Minibinder variants against mitochondrial COA8 family protein CG14806

The target was the mitochondrial COA8 family protein CG14806 from Rhabditida, possibly a single domain of it: MCIHDDQIRMDRRYDWVGPPHPVSKIRPIKLRRVDNESDLERQYREAREELNRWNSAFWAKHNSLFDTKKAEFVEQRKKELGRIEQISANDLSVFYKQFLDSQYTSMMAYNKAHNLSAFYIIPCSYM

The starting design was an 81-residue minibinder: QKTKKEKEKRWRRVKDSPNALINIEVAYISYNKLFLQKEILIAILNSGDSKNKKKIKKLIKKVEKAMEELDELVEDLIEDE

Structure prediction before any mutation:
Amino acid sequence: MCIHDDQIRMDRRYDWVGPPHPVSKIRPIKLRRVDNESDLERQYREAREELNRWNSAFWAKHNSLFDTKKAEFVEQRKKELGRIEQISANDLSVFYKQFLDSQYTSMMAYNKAHNLSAFYIIPCSYM
Amino acid sequence: QKTKKEKEKRWRRVKDSPNALINIEVAYISYNKLFLQKEILIAILNSGDSKNKKKIKKLIKKVEKAMEELDELVEDLIEDE
């Protein structure tokens, strides 16, 4: 059975943010609309909203991969140490470095694409 | 038209102040980038190459505080119910 709730009207005279994405923590946005919105005003609004979705997707992927890889590292390390051993601060530091090294290229590409898109309000679809 | 309402799934109105929405967006991106900087500092702290473990621990705390302050900034830019 579908969940039926009262229609929540977002007054279009104001900007709105949605609930935080559970993984990226970024809130989706909805920009206010002017009366008789022009094509240029619409393109600006849609580009802003798309950039927001793109940012949320990137950080959601990054943070999910971090959690997954951390869990895999911890599980494998516990097997090497035996069940009664605790993961040490040095073990976690090794994981952090390995993860950062594995993400270097994607992070550089993200920073470049984000700066270009935010500066020109263009969706980052060229990749 | 489908609208879902749950405890933490409500759309909230942004305050009508200059650049409020832009500041919220920048704050979230800054938050994630600060978390990345925290990851880097932790890797340096326990690598065995650092001569300044106390200073690095202090920097980690400053990054964590900055992340907390960004959360507070965002809440200040969203209208109360």

In the starting model, a binder loop spanning residues 11 to 16 lay along a target loop around Asp15, Trp16 and Val17. The binder's second helix ran past target Ile29 and Arg27 and onto a helical surface bearing Trp59, Phe66, Tyr96 and Leu100. Every structure and effect on binding described here was computed, not measured.

Relative to the running best, at this point the starting design, Val14Glu made the predicted interaction far weaker. Binder Val14 had rested against target Asp15, Trp16 and Val17. Glutamate kept the backbone hydrogen bond to Asp15 but lost the other two residues and put its negative charge beside that aspartate. Lost packing and repulsion probably both contributed.

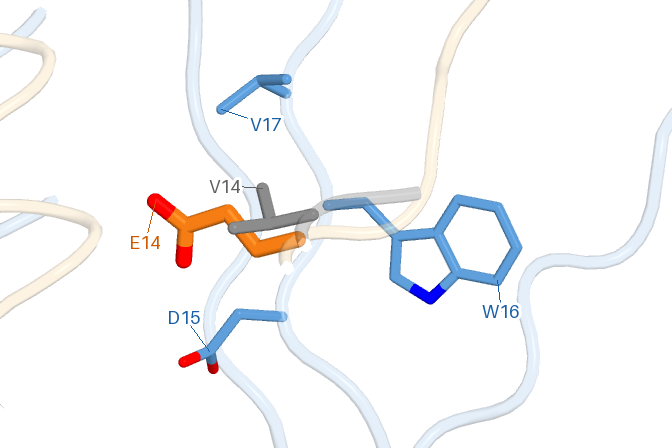
Val14Glu near target Asp15, Trp16 and Val17, with the old side chain gray, the new one orange and target residues blue. The close-ups each come from a single predicted structure, whose polar contacts are dashed; the discussion ignores those that don't recur across predictions.

With Ala43Val, the modelled complex stayed about as stable as before. Binder Ala43, on the second helix, had touched target Tyr96 and Lys97, whereas valine met only Tyr96. The extra bulk brought no evident gain in this setting, and alanine stayed.

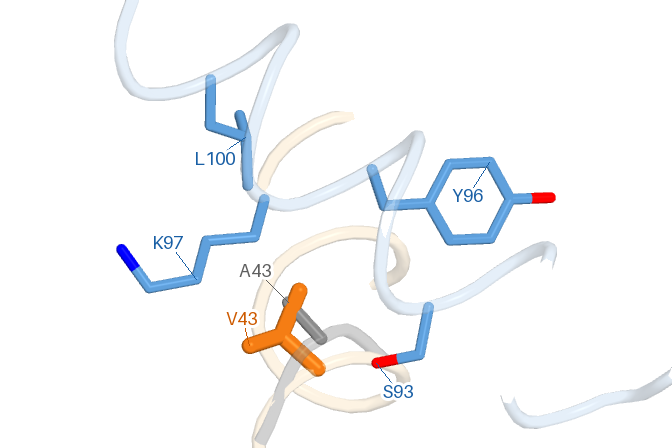
Ala43Val near target Ser93, Tyr96, Lys97 and Leu100.

Ile40Val left predicted target engagement comparable to the running best. Both side chains reached from the second helix to target Leu100, suggesting that isoleucine's extra carbon mattered little. The mutation was not kept.

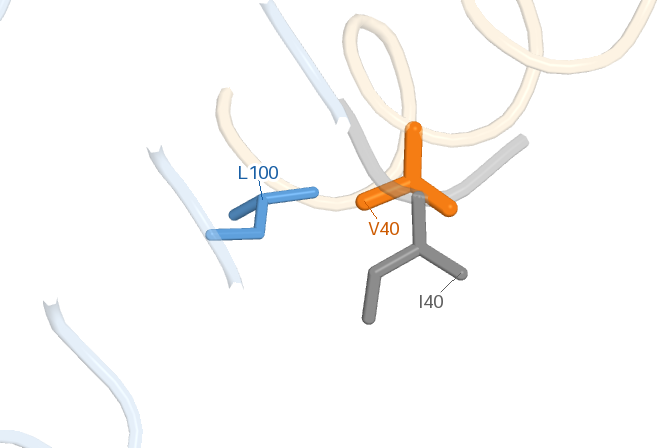
Ile40Val beside target Leu100.

Upon Lys9Gln, the complex was predicted to form about as readily. This position in the binder's first helix only grazed target Pro19 with either residue, so its charge seemed unimportant. Lysine remained.

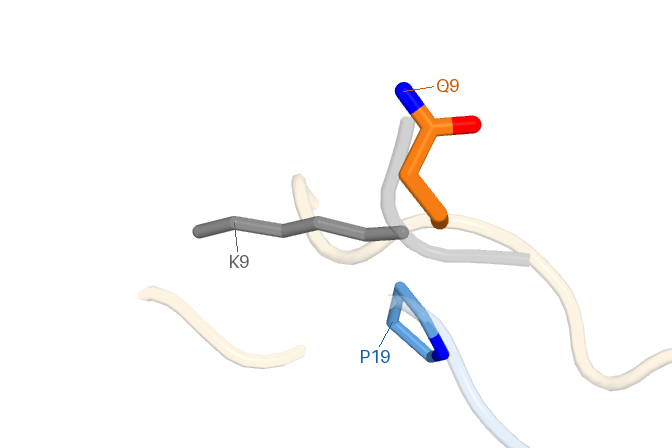
Lys9Gln beside target Pro19.

Relative to the running best, Leu21Lys/Ile22Gln made the computed interaction weaker. On the second helix, binder Leu21 had nestled against target Asp15, Ile29 and Leu31, of which lysine kept only Leu31. Position 22 scarcely reached target Arg48 before or after, and binder Tyr28 lost contact with target Lys25. Poorer hydrophobic packing at position 21 was a plausible cause, but neither mutation was tried alone. Both were dropped.

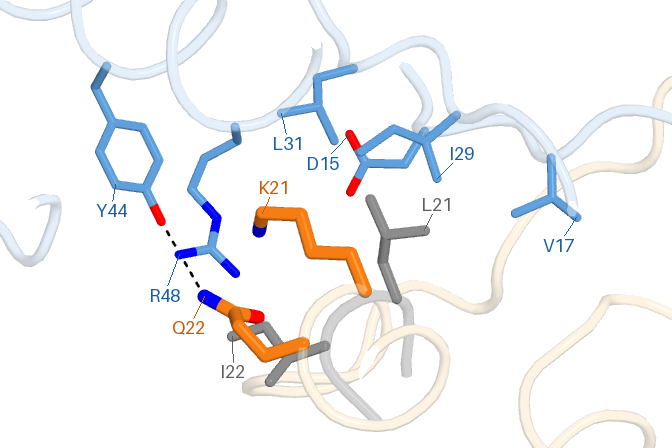
Leu21Lys/Ile22Gln near target Asp15, Ile29, Leu31 and Arg48.

Owing to Glu8Lys/Glu39Leu, the modelled complex strengthened, and this design became the running best. Position 8, in the first helix, only brushed target Pro19 and Pro20 either way. Binder Leu39 lay against target Phe66, Tyr96 and Leu100, as glutamate had. Nearby, binder Lys33 gained a hydrogen bond to target Asn111, and binder Leu36 settled against target Trp59 and His62. Leucine probably suited the greasy patch better than a carboxylate, which is costly to strip of water, although the gain could be assigned only to the pair.

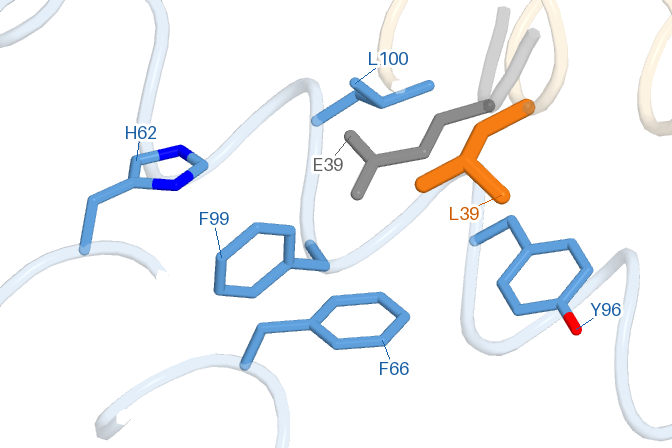
Glu39Leu among target His62, Phe66, Tyr96, Phe99 and Leu100.

Arg13Trp reduced predicted target engagement and was discarded. In the binder loop, arginine and tryptophan both leaned on target Tyr14 and Trp16, so the contacts did not explain the decline.

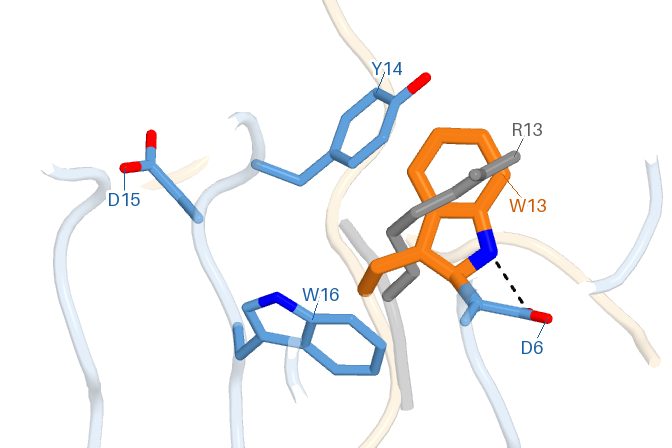
Arg13Trp near target Asp6, Tyr14, Asp15 and Trp16.

Upon Lys33Ser, the complex was predicted to form far less readily. Binder Lys33, midway along the second helix, had lain against target Trp59 while hydrogen bonding to Asn111. Serine made no lasting contact. Binder Phe35 also lost target Phe66, and binder Leu36 lost target His62 and Leu100. Serine was probably too short to replace either lysine's aliphatic stem or its polar tip, and lysine was retained.

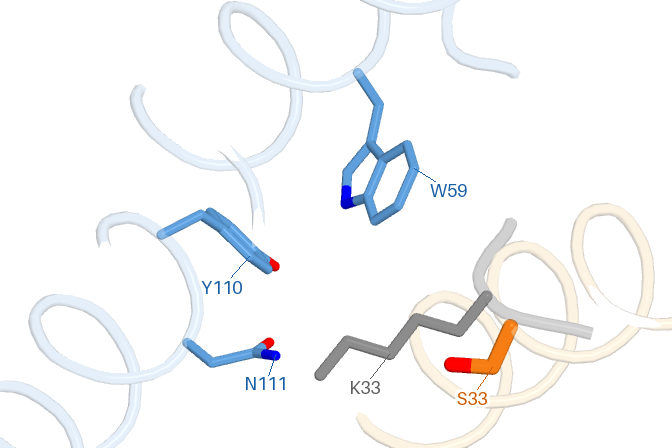
Lys33Ser near target Trp59, Tyr110 and Asn111.

Relative to the running best, Lys33Ala made the predicted interaction far weaker. Alanine likewise held neither target Trp59 nor Asn111. Some contacts appeared elsewhere while others vanished, including the hydrogen bond from binder Asn32 to the backbone of target Ser24. Small polar and small nonpolar residues had both fared badly, suggesting that reach mattered here. Lysine again stayed.

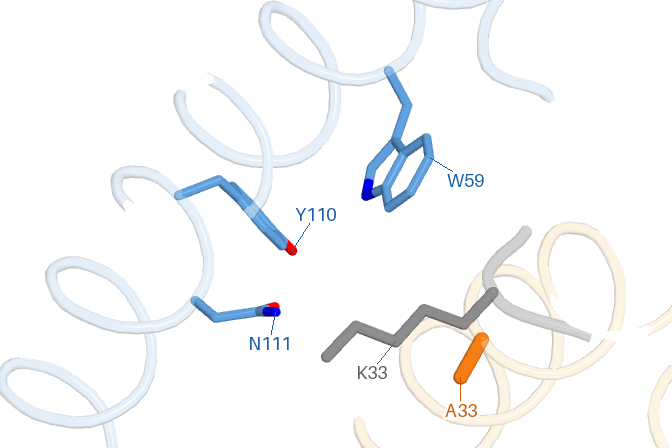
Lys33Ala near target Trp59, Tyr110 and Asn111.

Owing to Ala43Val, this time added to Glu8Lys/Glu39Leu, the modelled complex strengthened. In this background binder Ala43 only skimmed target Ser93 and Lys97, while valine packed against Tyr96 and Lys97. That apparently outweighed losing a hydrogen bond from binder Asn46 to target Ser93 and a contact from binder Ile78 to target Arg27. The mutation may have helped here because alanine sat more loosely than in the starting design, and it was carried forward.

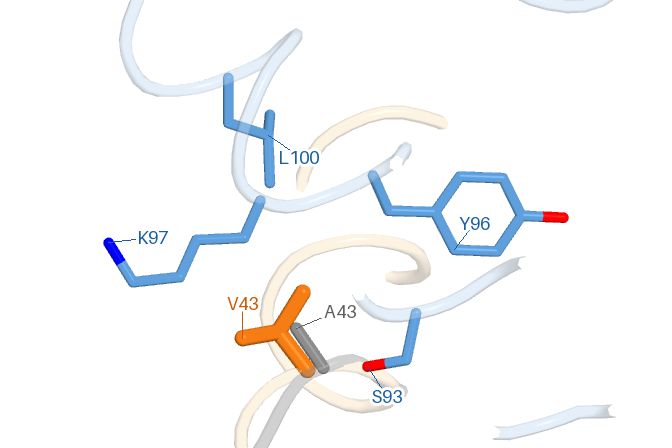
Ala43Val near target Ser93, Tyr96, Lys97 and Leu100.

Tyr28Glu improved predicted target engagement and joined the running best. On the second helix, tyrosine had lain along target Lys25, Ile26 and Arg27, hydrogen bonding to the arginine. Glutamate gave up Lys25 but formed both a salt bridge with Arg27 and a hydrogen bond to its backbone. Binder Ile78 also regained its contact with that arginine. Charge complementarity probably counted for more than the ring's broader surface.

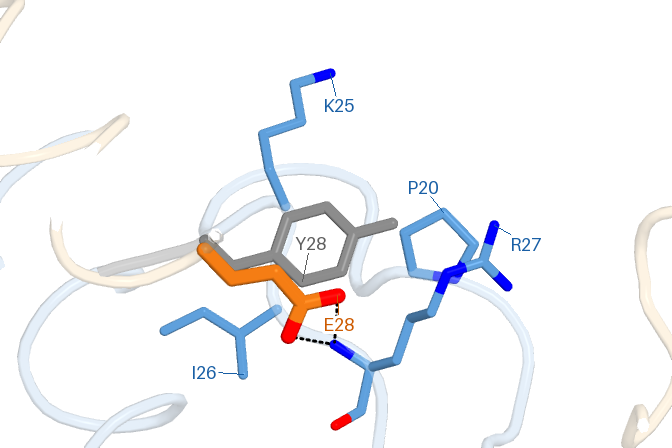
Tyr28Glu near target Pro20, Lys25, Ile26 and Arg27.

Upon Arg10Met, the complex was expected to form about as readily. Binder Arg10, in the loop, had sat near the like charge of target Arg9. Methionine removed that pairing but only grazed target Val17, Gly18 and Pro19, and it was not adopted.

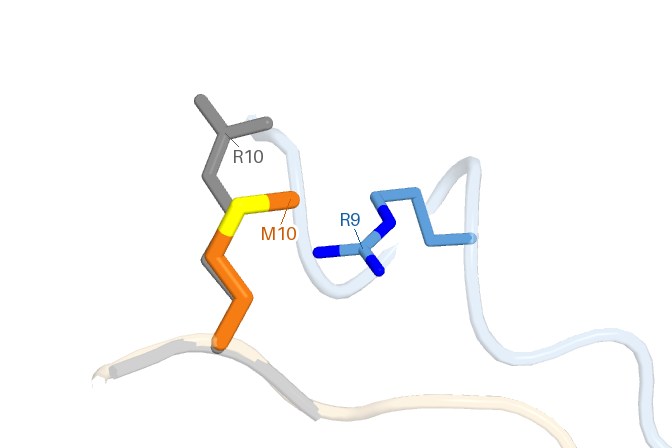
Arg10Met beside target Arg9.

Relative to the running best, Arg10His made the computed interaction neither clearly stronger nor weaker. Histidine made the same glancing contacts as methionine. Together these designs suggested that repulsion from target Arg9 cost little, and arginine remained.

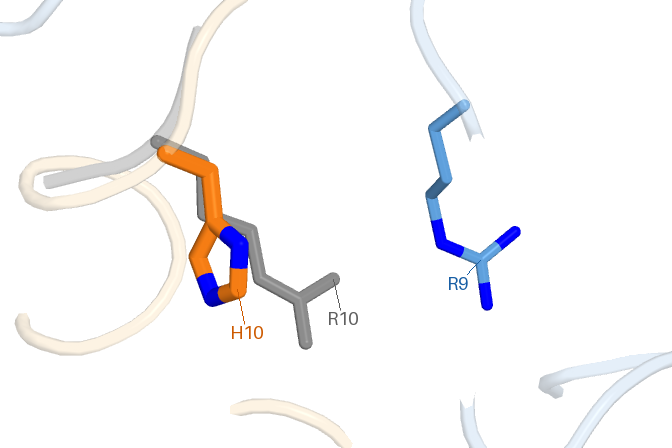
Arg10His beside target Arg9.

With Phe35Tyr, the modelled complex held together much as before. Either ring on the second helix met target Phe66, although binder Leu39 lost touch with target Leu100. The hydroxyl offered no apparent benefit, and phenylalanine stayed.

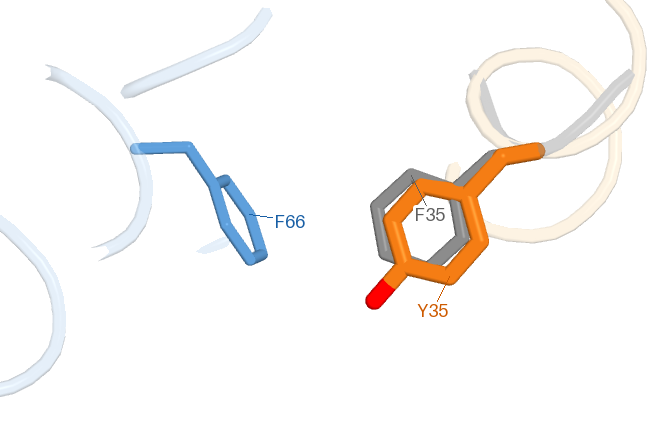
Phe35Tyr beside target Phe66.

Trp11Thr left predicted target engagement comparable to the running best and was not kept. In the loop, binder Trp11 had spread across target Met10, Trp16, Val17, Gly18, Pro28 and Ile29, while threonine reached only Met10 and Trp16. The contacts did not explain why so much packing was dispensable.

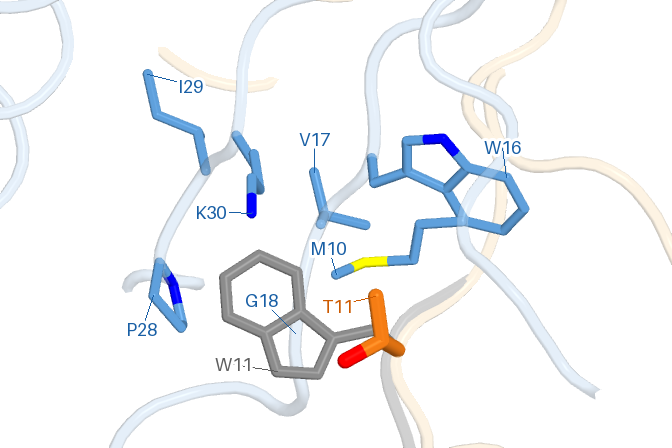
Trp11Thr near target Met10, Trp16, Val17, Gly18, Pro28 and Ile29.

Upon Arg12Asp/Asn46His, the complex was predicted to form about as readily. In the binder loop, aspartate preserved the backbone hydrogen bond with target Val17 and removed a positive charge near target Arg27. On the second helix, histidine added target Ala89 and Asn90 to asparagine's contact with Ser93. These plausible changes gave no net gain together, and neither was kept.

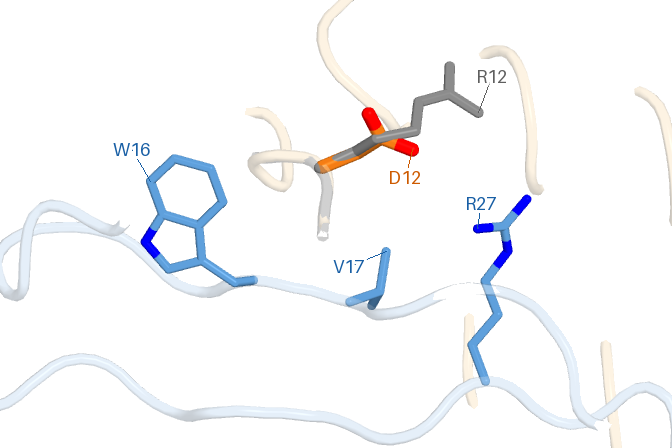
Arg12Asp near target Trp16, Val17 and Arg27.

The best design overall carried Glu8Lys/Tyr28Glu/Glu39Leu/Ala43Val. It was predicted to bind far better than the start, with a confidently modelled interface.

Its sequence was: QKTKKEKKKRWRRVKDSPNALINIEVAEISYNKLFLQKLILIVILNSGDSKNKKKIKKLIKKVEKAMEELDELVEDLIEDE

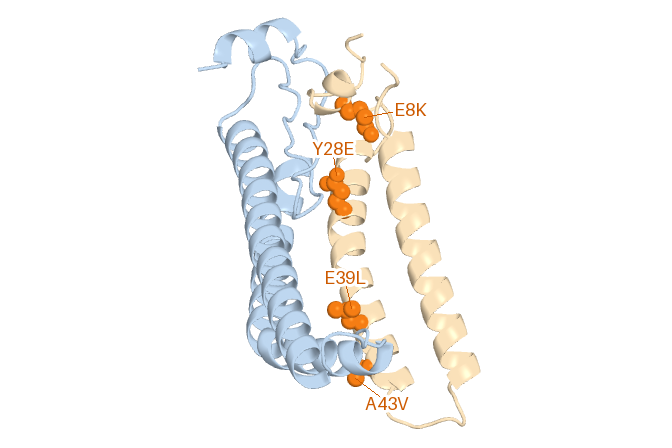
The whole final complex, with the target pale blue, the binder pale orange and side chains that differ from the start as orange spheres.

For this target, the predictions favored a binder helix with lysine at 33, long enough to span target Trp59 and Asn111, and glutamate at 28 to pair with target Arg27. They favored hydrophobic residues facing target Phe66, Tyr96 and Leu100: leucine at 39, tested only alongside Glu8Lys, and valine at 43 once that pair was present. Against the target's loops, they preferred valine at binder position 14, arginine over tryptophan at 13, and probably leucine at 21. Binder positions 9, 10, 11, 35 and 40, and 12 with 46, tolerated the replacements tried. The changes they most strongly disfavored were an acid at position 14, beside target Asp15, and a short side chain at position 33.